The binding site on the DUF2383 domain-containing protein poses a problem of mixed chemistry. Its helices expose leucines, valines and alanines among arginines, glutamates and neutral polar groups, so a binder has to cover nonpolar surface without stranding charges away from water.

Target sequence: MAKKKILLLNALIAASREGELGCRRAATAAANPHLKSVLTSRANAFAQAAYELQACLLELGEVPEALPQPAPGPAPAPQGIGKHSSDRSIVQAISKREHAVQRRYARALRTHVLGSRLRAVVRRQYRGVQLNHELFRVLRQQYRAPQERP

Starting minibinder, 91 residues long: DKFELFQILRFAYESYSLIQKLVKDKELKKLSKKLVKLTDKYLKKGDEKALKKINAKDLKKFRKLMKKNGIDVSPSSSFKFSSEDIKAIEQ

A model of the two together, with the target as the first chain:
């Protein structure tokens, strides 16, 4: 029971730290200042989410594990974001990451191993992920709309 | 407009517990609760009509009330919760 809680929290912490890094790199690469601001804000939200979950681990009497040194991810060079990536491709790549994060939160909430306190924290973070998914969906549409109108 | 809508709703959701527990401004508390309840209807049931009940005046008022209470809601900002804020949110 306790080991499953710790594994779930560490998985969400890792996903949040990866999301933070990806969004900060995306913000550096983006050309549009508004998109830079949105991506920076998202990166800060990921960092805050990881911080909150680490605080939960400390309250359980656990020392947060150092992030496992991951085997290189299956797509290390192409997180889809480089110095010359277009803003449209950046938004597409970030949307895919948001969807993956959303699935991890949904899975954690379905397992029912979290106590009511931890579940409330994770659920609040999950709603934030859902709203950010809507934000990026709107951004993707905005990058298409100019092509539909000369 | 829709982008600003979802950005404001994200801030309202992220700040809800903090506002209800720590802020004394009754008008901000009321508006925060309205925004969160309508957002929940949208997220839970796909009720897009709930979003239409959030008009532009509500969004402007939320920004004004947040600024009045010292809370920055600009696009580049995010809420940061201290350890004490996290404890207050968790009860």
């Amino acid at each position: 029971m306790a080991k499953k809680k710790i594994l779930l929290l560490n998985a969400l912490i890792a996903a949040s730290r990866e999301g933070e890094l990806g969004c900060r790199r995306a913000a550096t690469a983006a050309a549009n200042p508004h998109l830079k601001s949105v991506l920076t804000s998202r990166a800060n939200a990921f960092a805050q989410a990881a911080y909150e979950l680490q605080a939960c681990l400390l309250e359980l009497g656990e020392v947060p594990e150092a992030l496992p040194q991951p085997a290189p991810g299956p797509a290390p060079a192409p997180q889809g974001i480089g110095k010359h990536s277009s803003d449209r491709s950046i938004v597409q790549a970030i949307s895919k990451r948001e969807h993956a994060v959303q699935r991890r939160y949904a899975r954690a909430l379905r397992t029912h191993v979290l106590g009511s306190r931890l579940r409330a924290v994770v659920r609040r973070q999950y709603r934030g992920v859902q709203l950010n998914h809507e934000l990026f969906r709107v951004l993707r549409q905005q990058y298409r709309a100019p092509q539909e109108r000369p | 407009d829709k982008f600003e809508l979802f950005q404001i709703l994200r801030f309202a959701y992220e700040s809800y517990s903090l506002i209800q527990k720590l802020v004394k401004d009754k008008e901000l508390k009321k508006l925060s609760k309205k925004l969160v309840k309508l957002t929940d209807k949208y997220l839970k049931k796909g009720d897009e009509k709930a979003l239409k009940k959030i008009n532009a005046k509500d969004l402007k008022k939320f920004r004004k009330l947040m600024k009045k209470n010292g809370i920055d809601v600009s696009p580049s900002s995010s809420f940061k919760f201290s350890s004490e804020d996290i404890k207050a949110i968790e009860q």

All structures and binding outcomes here were computed, not measured.

In the starting model, the binder's first two helices lay against the target from Arg127 to Leu139, while a loop and the fifth helix followed the target helix bearing Ser41, Gln48 and Tyr51. Every change was made in the binder, and each variant was built on the best design so far and compared with it.

## Variant 1: L43A

Weaker binding was computed for L43A. Leu43, in the binder's second helix, had rested against target Arg127, Gln130 and Leu131. Alanine was probably too short to cover that patch, although the variant could not be placed reliably on the target.

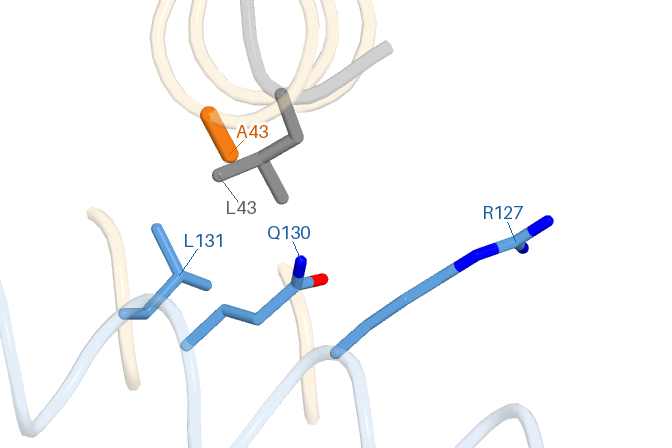
L43A beside target Arg127, Gln130 and Leu131, with the old side chain gray, the new one orange and target residues blue. Throughout, dashed lines are the polar contacts of just the one model drawn; some don't hold up in repeat predictions, and the text doesn't count them.

## Variant 2: F6M/L43F

For F6M/L43F, the predicted outcome was a loss of affinity. Binder Phe6, in the first helix, had covered target Glu134, Leu135 and Val138. Methionine gave up that flat ring, while phenylalanine added bulk at position 43. With no dependable model of the complex, neither change could be singled out.

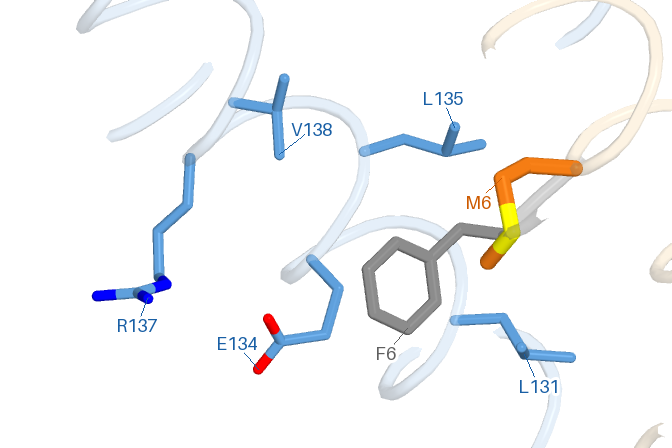
F6M with target Glu134, Leu135 and Val138.

## Variant 3: R10A

In simulations, R10A was predicted to bind less favorably than the starting design. From the first helix, binder Arg10 had hydrogen-bonded to target Ser41 and Asn132 while lying against Leu131. The new arrangement was uncertain, but alanine has neither the reach nor the polar groups for such a bridge, which plausibly explained the loss.

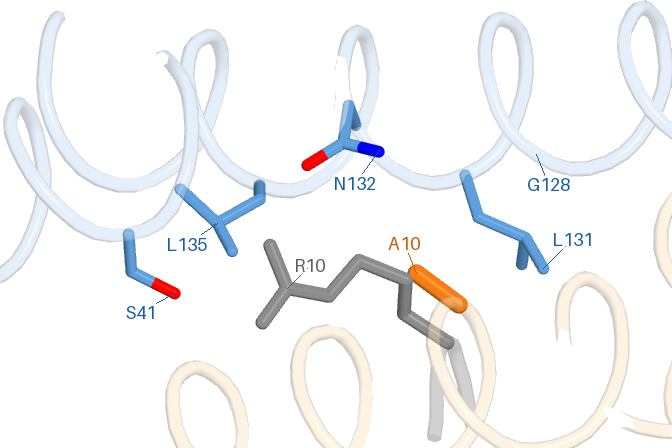
R10A with target Ser41, Leu131 and Asn132.

## Variant 4: L18Y

L18Y was predicted to leave the binder holding the target more tightly. Neither leucine nor tyrosine made a lasting target contact from this first-helix position, so the contacts did not explain the gain. L18Y was carried forward.

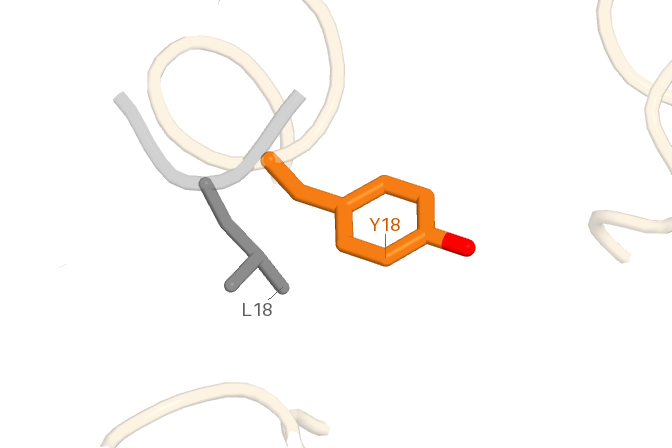
L18Y, with no target residue near enough to be drawn.

## Variant 5: K80F

Computed binding was essentially unaltered by K80F. In the binder's loop, Lys80 had leaned on target Asn44, whereas phenylalanine only grazed Gln48. Binder Ser78 picked up contact with Asn44 and binder Phe81 with Gln48, perhaps compensating. The change was not kept.

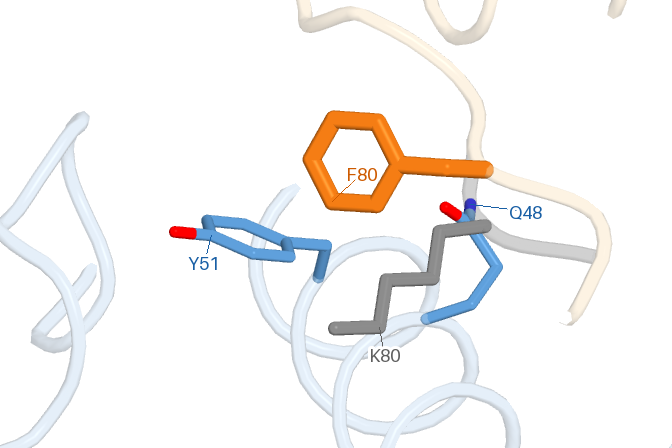
K80F near target Gln48 and Tyr51, with the old binder laid onto the new pose.

## Variant 6: F6S/E90R

F6S/E90R brought a large predicted loss of affinity, and no reliable placement emerged. Binder Glu90, in the fifth helix, had only brushed target Arg117, while binder Phe6 had sat on Glu134, Leu135 and Val138. Small, polar serine probably left that surface uncovered, but a new arginine near target Arg117 could also have hurt.

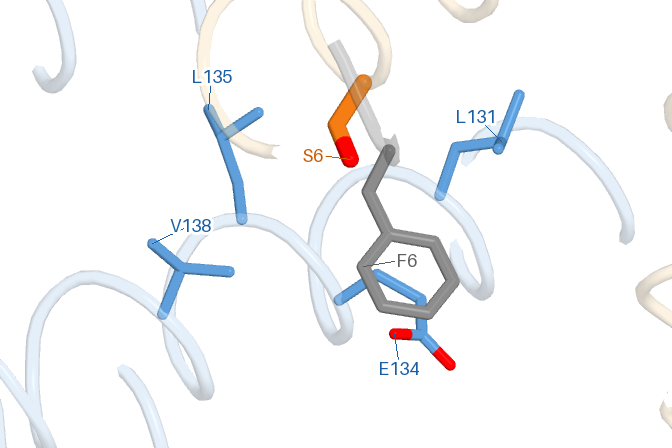
F6S with target Leu131, Glu134, Leu135 and Val138.

## Variant 7: F3I/K44D

The F3I/K44D variant was predicted to bind more favorably than the best design so far. In the first helix, binder Phe3 had touched target His34, Val38, Leu135 and Leu139. The smaller, branched isoleucine settled on Leu135, Val138 and Leu139, all along one helix. In the second helix, binder Lys44 had lain against target Arg127, positive beside positive, and aspartate instead formed salt bridges with Arg123 and Arg127.

Charge reversal offered an appealing explanation, but it was never tested alone, and binder Gln7, Leu9 and Ser76 also gained contacts. Both changes were carried forward.

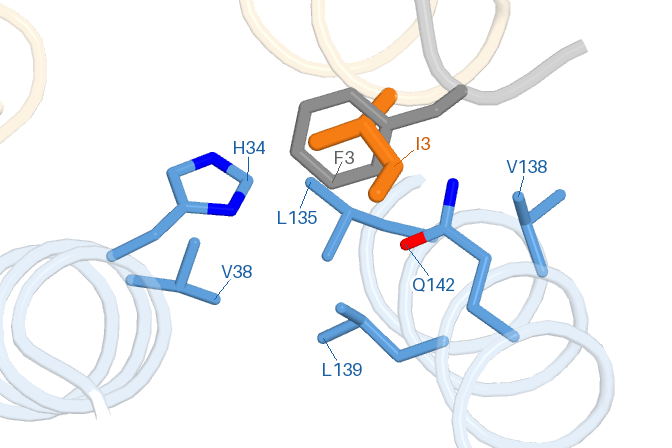
F3I among target His34, Val38, Leu135, Val138 and Leu139.

## Variant 8: S17P

With S17P, the binder was expected to grip the target more tightly. Binder Ser17 had no persistent partner, whereas proline rested against target Arg124. Proline often disrupts helices because it lacks a backbone amide hydrogen, but at this point in the first helix its ring may have supplied useful packing. It was kept.

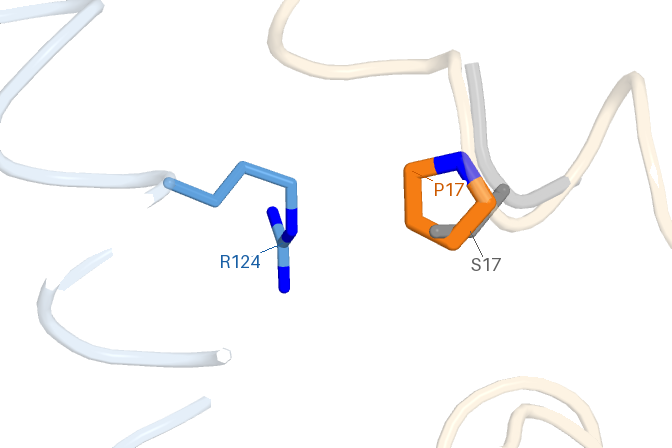
S17P beside target Arg124.

## Variant 9: Q7D/Q91S

Weaker binding was computed for Q7D/Q91S. Binder Gln7, in the first helix, had packed against target Leu135, and the shorter aspartate scarcely reached Leu135 or Ser41. The binder's terminal residue 91 made no steady contact in either form. Binder Arg10 also lost its hydrogen bond to target Asn132, and the loop's contacts rearranged. A charge beside leucine may have been costly, though the changes were not separated.

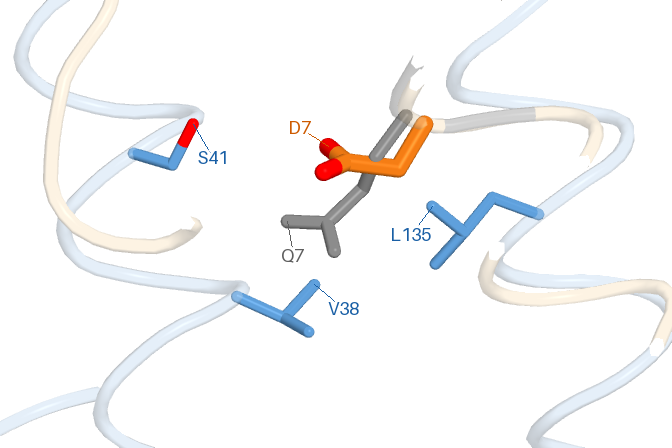
Q7D with target Val38, Ser41 and Leu135.

## Variant 10: L43M/Q91V

The prediction for L43M/Q91V was no appreciable change in affinity. Binder Met43 retained leucine's contacts with target Gln130 and Leu131 and added Arg127, which lost its hydrogen bond to binder Tyr13. Binder Val91 found no regular partner. A flexible nonpolar chain seemed an adequate substitute at position 43, but neither change was kept.

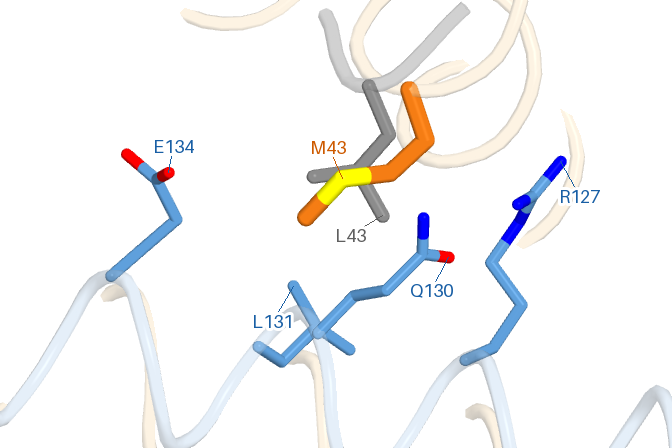
L43M with target Arg127, Gln130 and Leu131.

## Variant 11: K80M/E90L

In the simulated complex, K80M/E90L was predicted to bind more favorably than the best design so far. Binder Lys80 had by now been resting on target Gln48, and methionine gave a backbone hydrogen bond to that residue. Where binder Glu90 had hardly met target Arg117, leucine made a backbone hydrogen bond with it and packed against Ala55 and Cys56.

Covering those small, weakly polar residues plausibly helped, although the loop change may have shared the credit. Both were carried forward, even though binder Arg10 and Tyr13 lost hydrogen bonds to target Asn132 and Arg127, respectively.

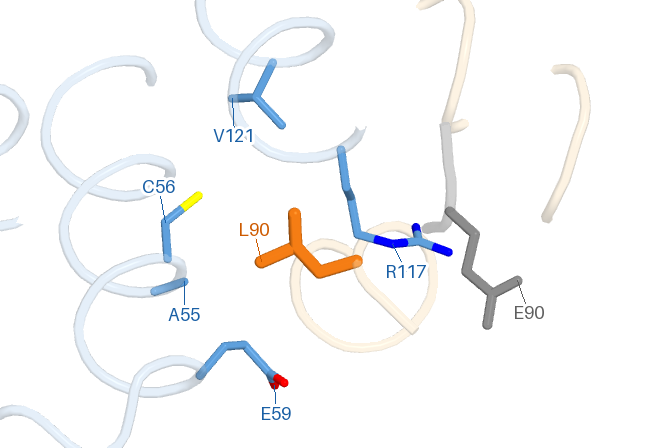
E90L near target Ala55, Cys56 and Arg117, with the old binder laid onto the new pose.

## Variant 12: D44E/F79I

By prediction, D44E/F79I left the binder attached about as tightly. Binder Glu44 preserved the salt bridge to target Arg127, suggesting that charge mattered more than length. In the loop, binder Ile79 kept phenylalanine's contacts with target Ala47 and Tyr51 but not Gln48. Neither change was adopted.

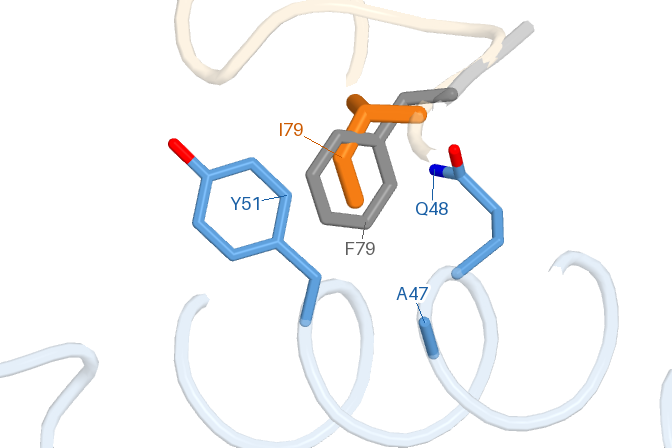
F79I with target Ala47, Gln48 and Tyr51.

## Variant 13: I3P/L90K

I3P/L90K was computed to weaken binding. At binder position 3, proline kept target Val138 and Leu139 but exchanged Leu135 for Gln142. At position 90, lysine gave up target Ala55, Cys56 and Arg117 for a salt bridge with Glu59. Exposed salt bridges compete with water, so this one may not have repaid the nonpolar packing lost at either position.

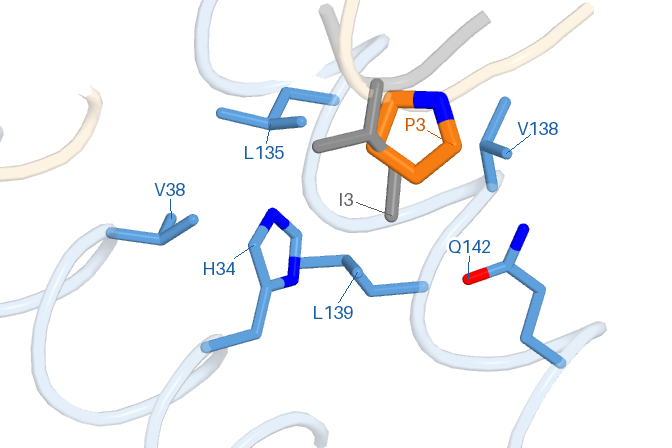
I3P with target Leu135, Val138, Leu139 and Gln142.

## Variant 14: F11I/Q91S

For F11I/Q91S, predicted affinity stayed about level. Binder Phe11, in the first helix, had only skimmed target Ser41, and isoleucine made no consistent contact. Binder Gln91 had lightly touched target Glu59 and Arg117, and serine grazed only Arg117. Both positions appeared peripheral, and the changes were dropped.

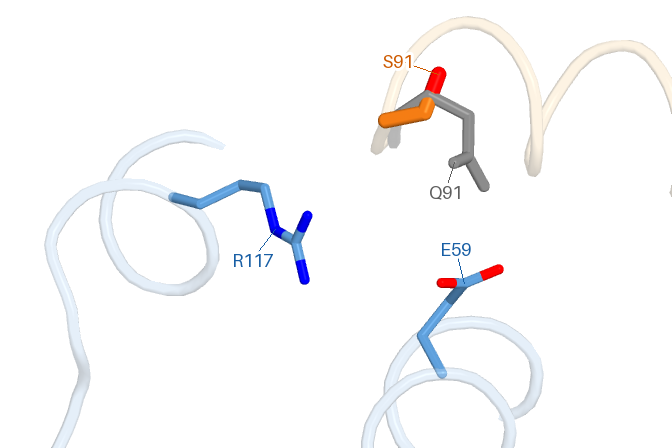
Q91S near target Glu59 and Arg117.

## Variant 15: E14Q/I89V

In simulations, E14Q/I89V was predicted to bind about as favorably as the best design so far. Binder position 14, in the first helix, kept its backbone hydrogen bond with target Arg124 despite losing its charge. In the fifth helix, shortening binder Ile89 removed only a glancing contact with that arginine. Neither change was retained.

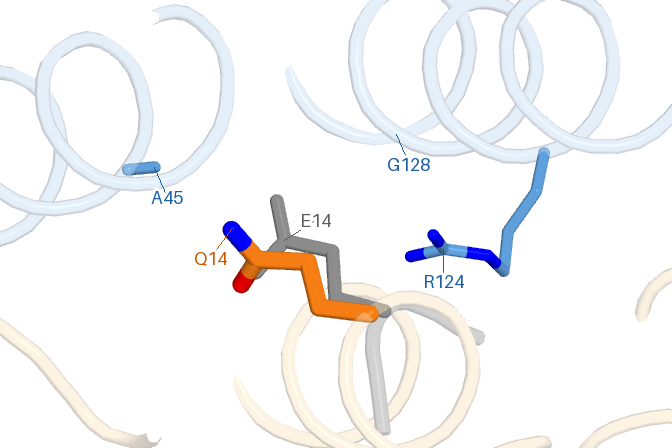
E14Q with target Ala45, Arg124 and Gly128.

## Variant 16: F6H/R10V

F6H/R10V was expected to leave the binder holding on far less tightly. Binder His6, more polar than phenylalanine, retained target Leu135 but lost Glu134 and Val138. Binder Val10 still touched target Leu131 and Asn132 but lacked arginine's hydrogen bond to Ser41 and contact with Gly128. These losses apparently outweighed any relief from removing a positive charge near target Arg42.

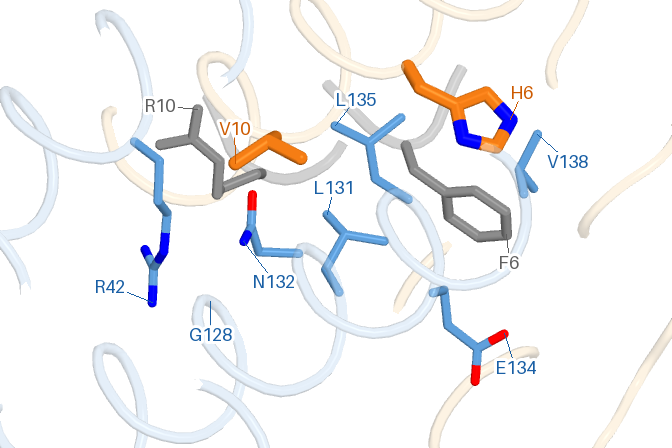
R10V and F6H with target Arg42, Leu131, Asn132, Leu135 and Val138.

## Variant 17: F11Y

Little difference in binding was computed for F11Y. The added hydroxyl turned a faint contact with target Ser41 into a hydrogen bond, while binder Ser83 lost its packing against target Tyr51. A new hydrogen bond often just replaces one to water, which may have happened here. Phe11 stayed in the binder.

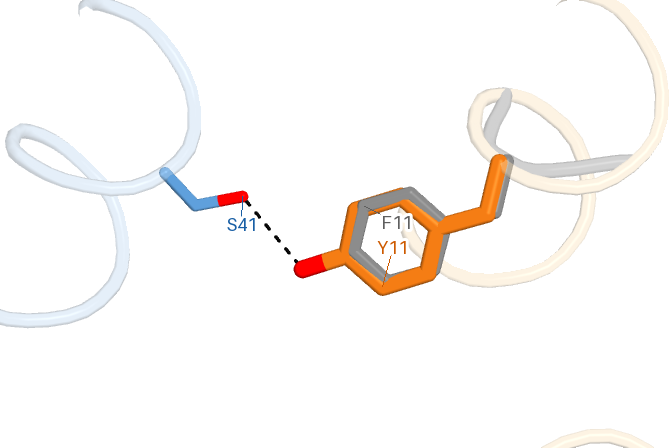
F11Y beside target Ser41.

## Variant 18: R10E/Y13F

For R10E/Y13F, the predicted outcome was a large loss of affinity. Binder Glu10 touched target Leu131 and hydrogen-bonded to Asn132, but the link to Ser41 was gone. Binder Phe13 kept tyrosine's contacts with target Arg127 and Leu131 but lost Arg124.

The whole binder shifted, bringing its Phe81 against target Val38 and Asn132 and breaking a hydrogen bond between its Tyr18 and target Glu52. An acid near target Arg42 might have looked attractive, but the result fitted a need for arginine's reach, with a contribution from Y13F also possible.

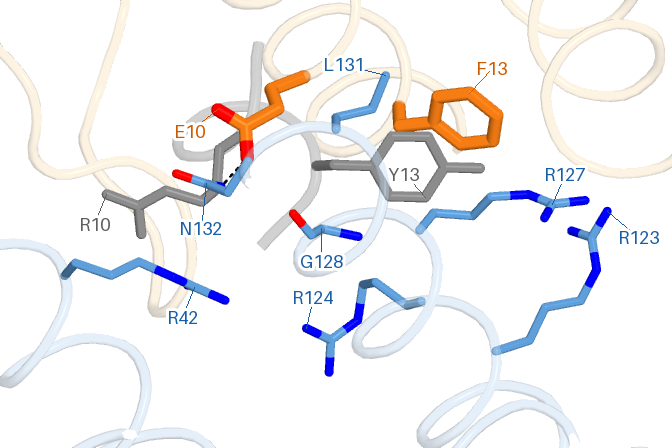
R10E and Y13F with target Arg42, Arg124, Arg127, Leu131 and Asn132.

## What the predictions favored

The best design overall was variant 11, which carried F3I/S17P/L18Y/K44D/K80M/E90L. Its interface was modelled with confidence, and its predicted binding was far better than that of the start.

Final sequence: DKIELFQILRFAYESYPYIQKLVKDKELKKLSKKLVKLTDKYLDKGDEKALKKINAKDLKKFRKLMKKNGIDVSPSSSFMFSSEDIKAILQ

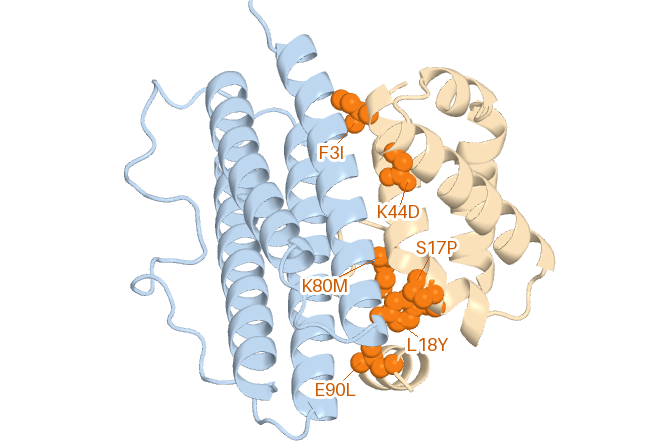
The final complex, with the target pale blue, the binder pale orange and side chains that differ from the start as orange spheres.

The predictions favored a first helix that laid nonpolar side chains along target Leu131, Leu135, Val138 and Leu139, with phenylalanine at binder position 6 and, in the best design, isoleucine at 3. Binder Arg10 reached across to target Ser41, and every variant that replaced it fared worse. Binder Pro17 and Tyr18 each helped as single changes, though the latter's hydrogen bond to target Glu52 appeared only in later models.

In the second helix, they favored leucine or methionine at binder position 43 and an acid at 44, facing target Arg127. Farther along, the preferred binder had a nonpolar residue at 79 against target Ala47 and Tyr51, backbone hydrogen bonds linking Met80 and Phe81 to target Gln48, and leucine at 90 over target Ala55 and Cys56. Several of these preferences rested on paired changes and were correspondingly less certain.

The predictions argued against trimming binder Arg10 or Leu43 to alanine and, more tentatively, against replacing Phe6 or placing proline at 3, aspartate at 7 or a positive charge at 90.